Side-chain changes in an antibody Fv against a bacterial OB-fold protein

The target, a tRNA/helicase-type nucleic acid binding OB-fold protein from Pseudomonadota (possibly a single domain of it): MRAGARGAALAFACAIALAGCDYLPFGYTSIKEITEAPARFKGKEIKLKGKAEGATSLLGFRAFLLRDDTGEIMVVTTGELPASGASVALKGTVKSAMIIGGSSVGLRVEETKRLR

The starting Fv: VH: DVQLQESGPSLVKPSQTLSLTCSVTGDSISSDSWSWIRKFPGNRLEYMGYVNLKGTTGYNPSLKSRISITRDTSKNQYYLDLNSVTTEDTATYYCANTALDYWGQGTLVTVSA VL: DIVLTQSPATLSVTPGNSVSLSCRASQSVEVWLHWYQQKSHESPRLLIKYRSIRASGIPSRFRGRGRGTRFRLSINSVETEDFGMYFCQQIHNDLYTFGGGTKLEIK

Here is the predicted structure of the unmutated complex.
């Protein structure tokens, strides 16, 4: 493998990511990372992307499921509910009400900003 | 560790108000939404209502004229008031987070003369 | 109001056999359906959320499926600890309702 050719490809890919490209993984947190260790993210703003699945008014909040390749998580929002199947990128905070036996319950992301 | 505990009277007379307290320990109630659920004799569950992060409430329509859910963030407690009870309100009352994935142990309230 | 009808009301099973519990909604609840287990003298325990996602710590023998108005909970190779009540619950919009329950008992 030639270092120069790989360096050029990585630089080009990084420029795409700086423009908000969805093809690069840096800057986005996988849903599995959140579900496996939610305490690491509590109170922190993170970026998520995936596809929306279903939408509802949930106990006075608007909510949808967000699915990526690693899992699904509930997103609570004050913004527009995405269409089912739409690609969504967002910033939000991880909210976990309780930890029982090392497992988090009530886990969700509260959206702070829709990115696309 | 976060825990929920129901408290209040176990016996209430018909026409009185049933008042219950849910005490939350280990975290602030202002950081989540909280619900009341009851289980009747015969194992039927009924969702009663909630108070959300903003203090907004939502009630089961079958109860809306009789129910009030309030909270006191300084005491880390939220409350159920159910007015004008009848023997049909005899049930085990549970507090829970709004996701209903963590529940208190429940308290049996009997309504009888 | 969304009515959830569970069937059968009682299901007798020998441990080791598999069962399937039904929940039918009077109108579509899309994917917004949960399943709960309640054993005697315990609080309800969330088993399955959003039709098919097992809650944390729930064994893989519990599986949910469905969409819209028809949902099923399967328990493969029932264990003695599985006996008790099972409830479906819809969370479509703010009108939460529960099904009437299915009692799973030893045959």
């Amino acid at each position: 493998m030639r270092a120069g050719a790989r360096g050029a490809a990585l630089a080009f890919a990084c420029a795409i990511a700086l423009a908000g490209c969805d093809y690069l993984p840096f800057g986005y947190t996988s849903i599995k990372e959140i579900t496996e260790a939610p305490a690491r993210f509590k109170g922190k703003e993170i970026k998520l992307k995936g596809k929306a699945e279903g939408a509802t008014s949930l106990l006075g909040f608007r909510a949808f499921l967000l699915r990526d390749d690693t899992g699904e998580i509930m997103v609570v929002t004050t913004g527009e509910l995405p269409a089912s199947g739409a690609s969504v990128a967002l910033k939000g905070t991880v909210k976990s009400a309780m930890i029982i036996g090392g497992s988090s319950v009530g886990l969700r992301v509260e959206e702070t900003k829709r990115l696309r | 560790d976060v825990q929920l505990q129901e408290s209040g009277p176990s016996l209430v007379k018909p026409s009185q108000t049933l008042s219950l307290t849910c005490s939350v320990t280990g975290d602030s109630i202002s950081s989540d939404s909280w619900s009341w659920i009851r289980k009747f004799p015969g194992n039927r569950l009924e969702y009663m209502g909630y108070v959300n992060l903003k203090g907004t409430t939502g009630y089961n329509p079958s109860l809306k004229s009789r129910i009030s859910i309030t909270r006191d963030t300084s005491k880390n407690q939220y409350y159920l008031d159910l007015n004008s009870v009848t023997t049909e309100d005899t049930a085990t009352y549970y507090c829970a987070n709004t996701a209903l994935d963590y529940w208190g142990q429940g308290t049996l309230v009997t309504v009888s003369a | 109001d969304i009515v959830l009808t569970q069937s059968p009301a009682t299901l007798s099973v020998t441990p080791g056999n598999s069962v399937s519990l039904s929940c039918r909604a009077s109108q579509s609840v899309e994917v917004w359906l949960h399943w709960y287990q309640q054993k005697s003298h315990e609080s309800p325990r969330l088993l399955i959320k959003y039709r098919s996602i097992r809650a944390s710590g729930i064994p893989s023998r519990f599986r949910g499926r469905g969409r819209g108005t028809r949902f099923r909970l399967s328990i493969n190779s029932v264990e003695t600890e599985d006996f008790g009540m099972y409830f479906c619950q819809q969370i479509h919009n703010d009108l939460y309702t529960f099904g009437g329950g299915t009692k799973l008992e030893i045959k």

The site was a largely hydrophobic surface of strands and loops. The light chain covered target G54 to L58, L65 and the acidic E53 and E72, while the heavy chain met target L59 to F61 and the stretch from A97 to G106. Numbering is sequential along each chain, and binder residues are marked heavy or light.

All structures were modelled, and every gain, loss or tie in binding was decided by calculation, without measurement. Each variant was compared with the parent, meaning the best design up to that point.

The first variant was light R51N, in CDR-L2, where the arginine formed a salt bridge with target E53. It was predicted to diminish binding. The variant could not be placed reliably on the target, so its contacts are unknown, but a short, neutral asparagine probably could not replace a positive charge beside that glutamate. The starting design remained the parent.

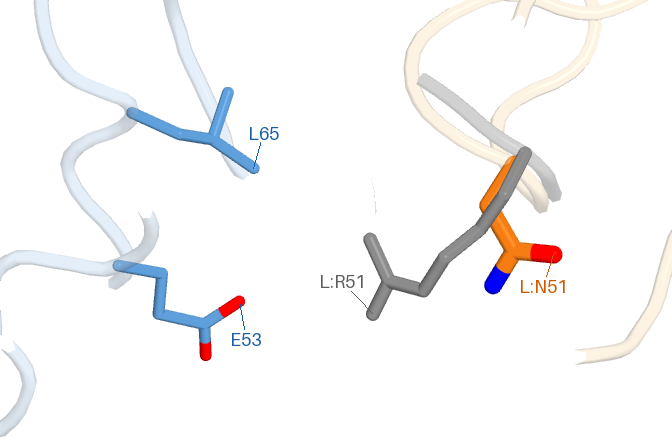
Light R51N with target E53 and L65, showing the old side chain in gray, the new one in orange and target residues in blue. These views use one predicted model apiece and draw its polar contacts as dashes; the text counts only contacts that most of the models share.

Heavy D32P + D101Y replaced two aspartates. Heavy D32 in CDR-H1 lay against target A97, and heavy D101 in CDR-H3 touched target V105 and hydrogen-bonded to the G106 backbone. Predicted binding was about unchanged, and the parent stayed. The proline met target F61 and R108, the tyrosine found no lasting partner, and light S56 and N93 lost hydrogen bonds. Gains and losses may have cancelled.

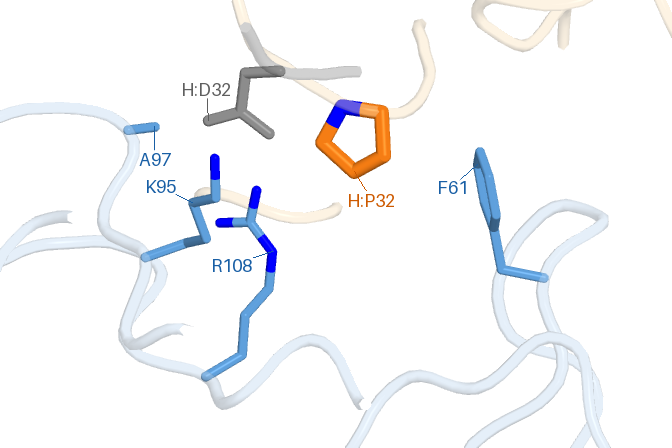
Heavy D32P with target F61, K95, A97 and R108.

Heavy T98G removed a CDR-H3 side chain that rested on target L59. The calculation favored it, and it became the parent. The glycine only grazed that leucine, while light D94 gained a hydrogen bond to target S57. Removing a branched side chain may have given the target's loop room to settle between the two chains.

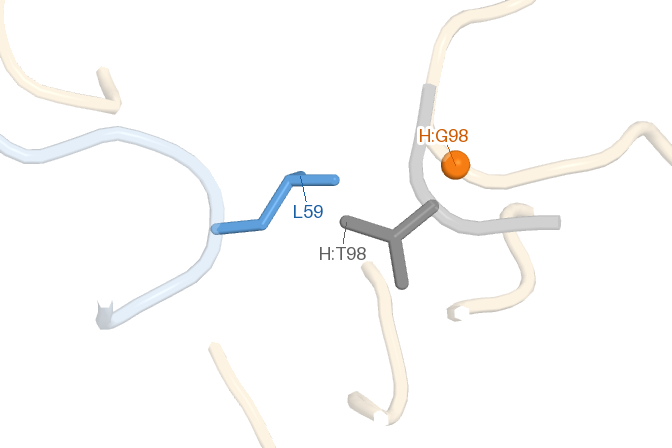
Heavy T98G with target L59.

Light I53V shortened a CDR-L2 residue lying against target E72. The calculation had no real preference, so the isoleucine stayed. Valine kept the contact, and light W32 added a hydrogen bond to the target A55 backbone. The extra carbon of isoleucine apparently contributed little.

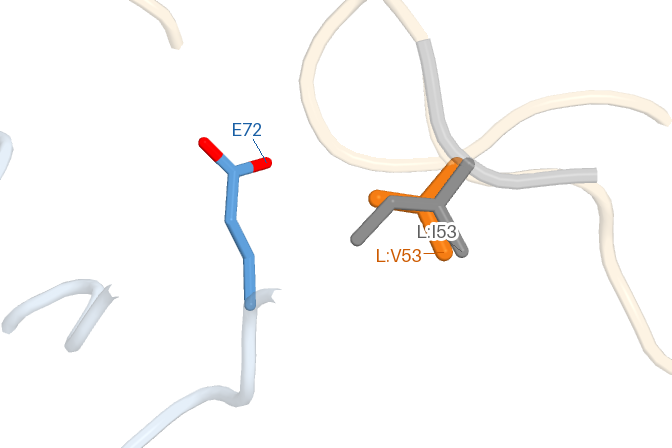
Light I53V with target E72.

Heavy L53S put a small polar residue in CDR-H2, where leucine had leaned on target F61. This was predicted to boost binding and was carried forward. Serine hardly reached the ring, but heavy D32 and D27 formed salt bridges with target R108 and K42, respectively, and heavy L4 met target M98. The benefit was probably indirect, with the neighboring CDR-H1 seating better once the leucine was gone.

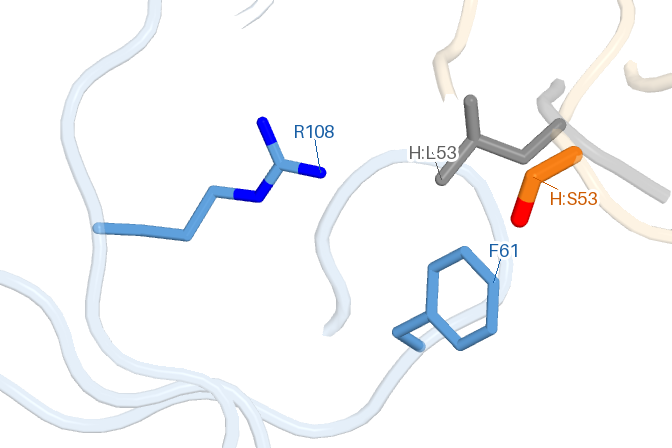
Heavy L53S with target F61 and R108.

Next came heavy S33N + Y102P. The CDR-H1 serine touched target L59, and the CDR-H3 tyrosine lay across target M98, I100 and V105. The pair was strongly disfavored by the calculation and dropped. Both new residues kept those partners, yet the heavy D101 hydrogen bond, the heavy D27 salt bridge and the heavy L4 contact disappeared. Proline may have distorted the backbone beside heavy D101, although the asparagine could share the blame.

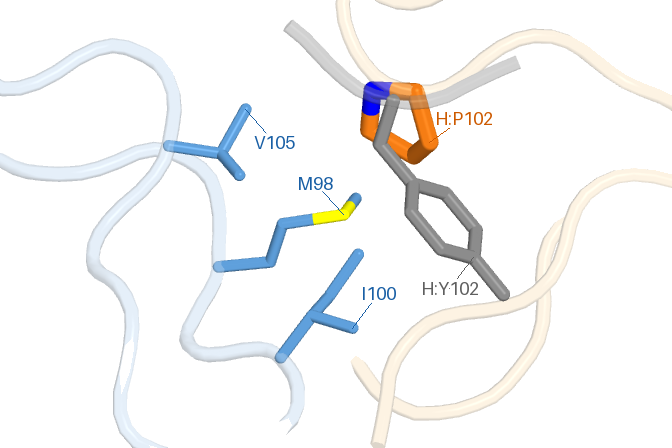
Heavy Y102P with target M98, I100 and V105.

Heavy N52A + light N93D altered both chains. Heavy N52 in CDR-H2 hydrogen-bonded to the target L59 backbone and touched F61, while light N93 in CDR-L3 made a backbone hydrogen bond with target T56. Predicted binding fell steeply, and the parent was kept. No trustworthy arrangement of the complex emerged. Alanine cannot make a side-chain hydrogen bond, and the aspartate added a charge next to light D94, so either change might have been responsible.

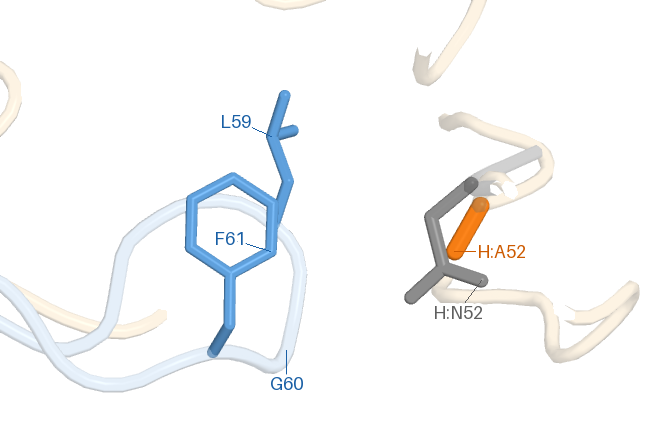
Heavy N52A with target L59, G60 and F61.

Light S56Y enlarged a CDR-L2 serine that touched and hydrogen-bonded to target S103. The calculation disfavored it, so it was set aside. Tyrosine kept the contact without the hydrogen bond, and light D94 newly touched target L59. A bulky side chain seemed a poor match for this small, polar patch.

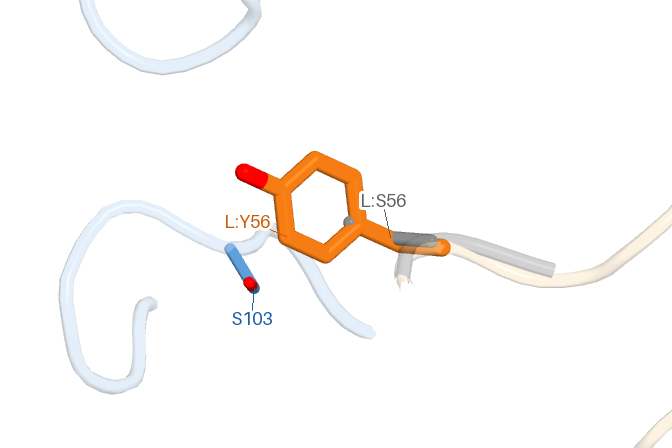
Light S56Y with target S103.

Heavy A99L + L100F enlarged adjacent CDR-H3 residues. The alanine only brushed target L59, and the leucine had no consistent partner. Together the changes were predicted to boost binding, giving a new parent. Heavy L99 reached target M74 and G106, whereas heavy F100 still made no stable contact. Elsewhere, light H92 hydrogen-bonded to target T56 and heavy D27 met target M98. Filling hydrophobic space beside the target's M74 was the likeliest gain, though this pair alone could not establish it.

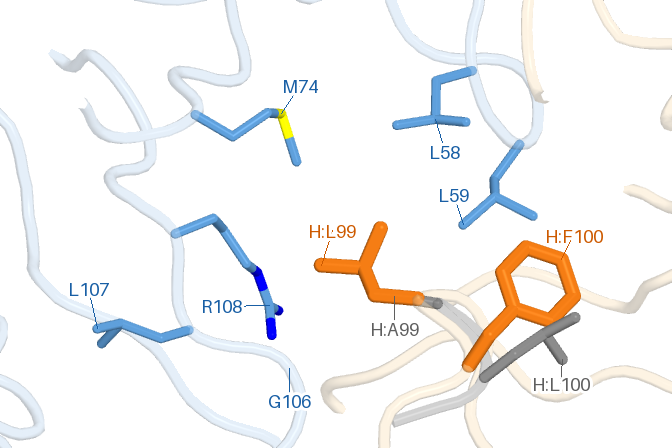
Heavy A99L + L100F with target L58, L59, M74, G106, L107 and R108.

Heavy S53L restored the original leucine where serine just skimmed target F61. The reversal was predicted to diminish binding, and serine stayed. Leucine made only glancing contact with target F61, R108 and E110. Heavy D27 lost its salt bridge, and heavy S31 and D32 lost hydrogen bonds to target R108 and A97, respectively. This supported the idea that leucine here interfered with CDR-H1.

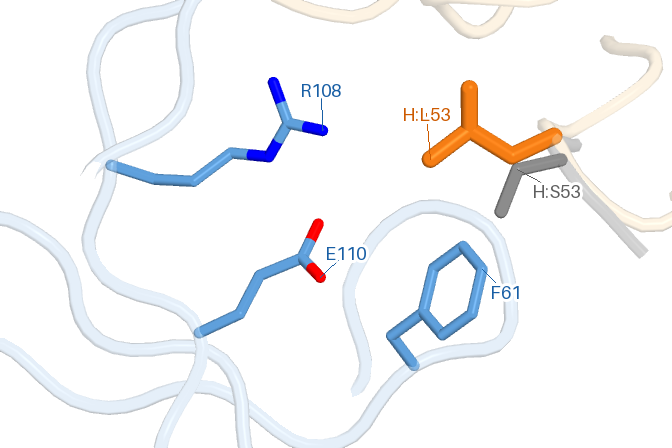
Heavy S53L with target F61, R108 and E110.

Heavy S33A took the hydroxyl off the serine beside target L59. Computed binding held roughly level, leaving the parent in place. Alanine preserved the contact, and heavy L99 also met that leucine. Against a nonpolar partner, the hydroxyl appeared dispensable.

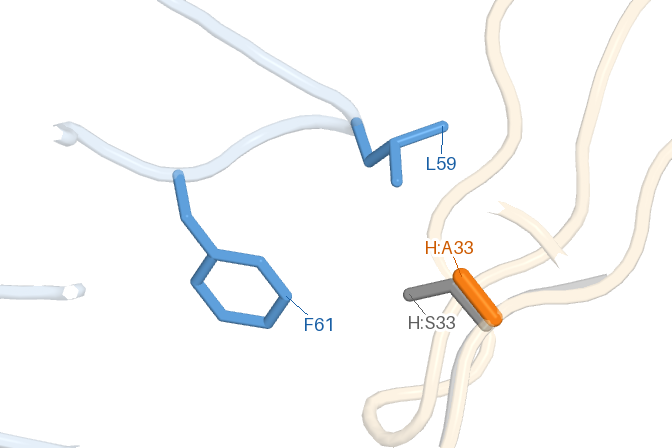
Heavy S33A with target L59 and F61.

Heavy F100G + light L95Q replaced hydrophobic residues in CDR-H3 and CDR-L3, neither in sustained contact with the target. The calculation favored the pair, which became the parent. The new residues did not engage the target either. Instead, heavy D1 met target I99 and I100, and heavy V2 formed a backbone-to-backbone hydrogen bond with target M98, while heavy D27 and D32 gave up contacts with target M98 and A97. Altered loop shape or flexibility may have let the heavy N-terminus lie along the target's strand, but neither change can be credited alone.

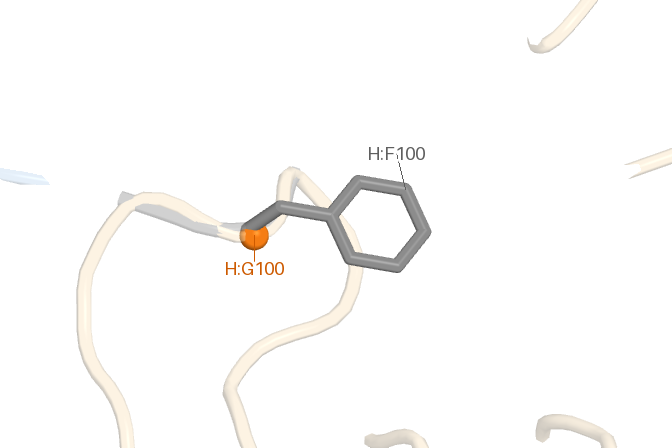
Heavy F100G, with no target residue near enough to be drawn.

Heavy D101W replaced the aspartate that touched target V105 and hydrogen-bonded to the G106 backbone. It was predicted to diminish binding severely and was discarded. Tryptophan lay against both residues without the hydrogen bond. Heavy V2 also lost its backbone bond, and heavy D1 and Q3 lost target I99 and I100, respectively. Since tyrosine had been tolerated here alongside heavy D32P in an earlier parent, the missing aspartate was probably only part of the cost. The larger ring may have dislodged the newly seated N-terminus.

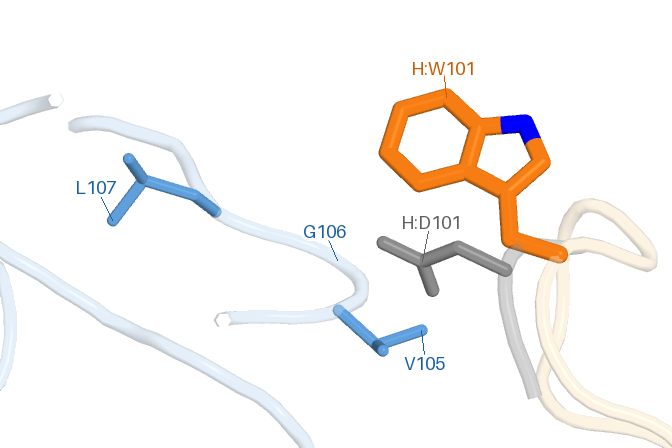
Heavy D101W with target V105, G106 and L107.

Heavy L99A cut back the leucine that now touched target M74, G106 and R108. The calculation disfavored this by a wide margin, and leucine stayed. Alanine only grazed target L59 and G106, and the new contacts of heavy D1 and V2 were lost. This isolated the leucine's contribution and suggested that it anchored the heavy chain.

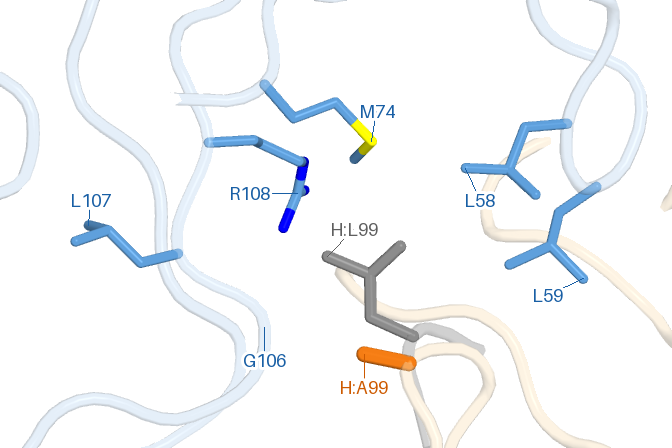
Heavy L99A with target L58, L59, M74, G106, L107 and R108.

Light S56R changed a serine that by now only brushed target S103 and S104. Binding was predicted to weaken, so the parent stood. Arginine rested on target S103, but the heavy N-terminus lost its backbone bond and some packing. The serine had no hydrogen bond to lose this time, which pointed to bulk as the problem shared by arginine and tyrosine.

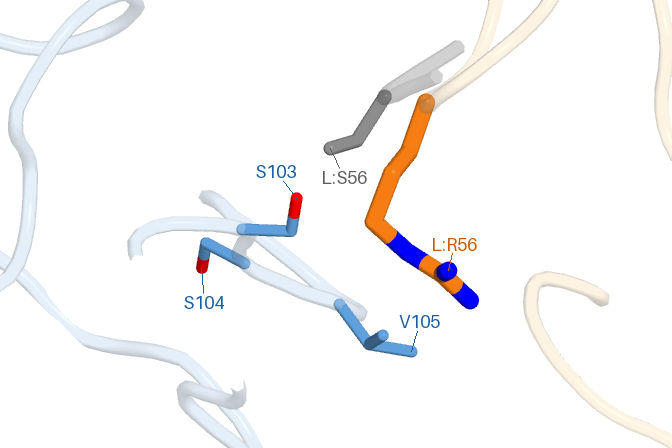
Light S56R with target S103, S104 and V105.

Heavy S53N offered a somewhat larger polar residue in place of the serine at the edge of target F61. The calculation rated it about even with the parent, which was retained. Asparagine contacted the ring, and light S56 touched target S103 and hydrogen-bonded to the S104 backbone. As asparagine is close to leucine in size, polarity may have mattered here more than size.

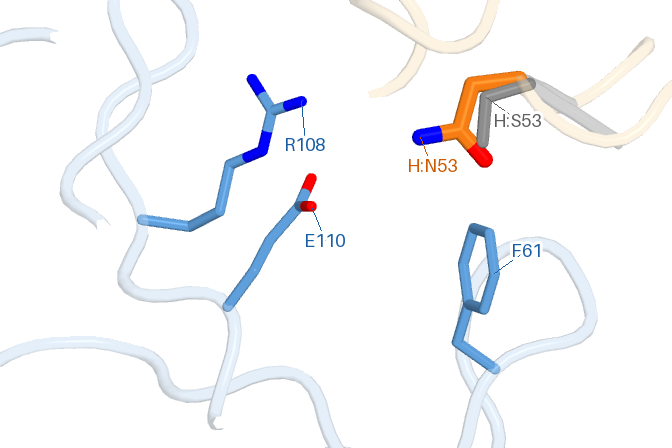
Heavy S53N with target F61, R108 and E110.

Heavy L99I exchanged the leucine against target M74, G106 and R108 for its isomer. It was disfavored by the calculation and not kept. Isoleucine lay against target L58 and L59 instead, and heavy D1 and V2 again lost their new contacts. Branching nearer the backbone probably steered the side chain away from the space leucine filled, so hydrophobicity alone was not enough.

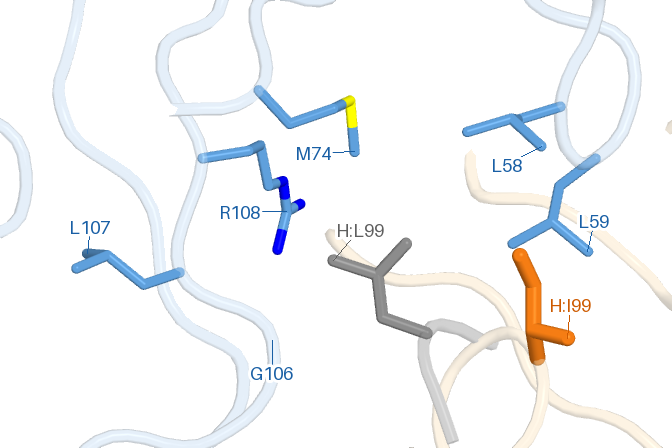
Heavy L99I with target L58, L59, M74, G106, L107 and R108.

The best design overall carried heavy L53S + T98G + A99L + L100G and light L95Q. It was predicted to bind far better than the start, with a confidently modelled interface.

Its sequence: VH: DVQLQESGPSLVKPSQTLSLTCSVTGDSISSDSWSWIRKFPGNRLEYMGYVNSKGTTGYNPSLKSRISITRDTSKNQYYLDLNSVTTEDTATYYCANGLGDYWGQGTLVTVSA VL: DIVLTQSPATLSVTPGNSVSLSCRASQSVEVWLHWYQQKSHESPRLLIKYRSIRASGIPSRFRGRGRGTRFRLSINSVETEDFGMYFCQQIHNDQYTFGGGTKLEIK

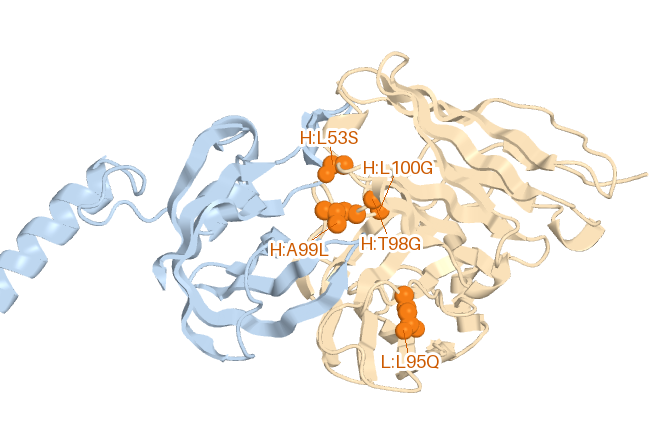
The final complex, with the target in pale blue, the binder in pale orange and the side chains that differ from the start as orange spheres.

For this target, the predictions favored a CDR-H3 with leucine at heavy 99 reaching target M74, G106 and R108, glycine before it, and aspartate at heavy 101 bonding to the G106 backbone. The heavy N-terminus lay along target M98 to I100, and heavy D32 paired with target R108. Glycine at heavy 100 and glutamine at light 95 were favored as a pair, despite making no steady contact themselves.

On the light chain, the predictions favored a positive side chain at 51, facing target E53 and E72. Light W32 covered target G54 to T56, A63 to L65 and M74, while CDR-L3 and heavy Y50 and N52 hydrogen-bonded along target T56 to G60. These were prominent in the model, though none was tested alone.

The calculation preferred a small residue at light 56 and a modest polar one at heavy 53, and tolerated alanine at heavy 33 and valine at light 53. It disfavored leucine at heavy 53, alanine or isoleucine at heavy 99, tryptophan at heavy 101, asparagine at light 51 and bulk at light 56, along with the pairs heavy S33N + Y102P and heavy N52A + light N93D.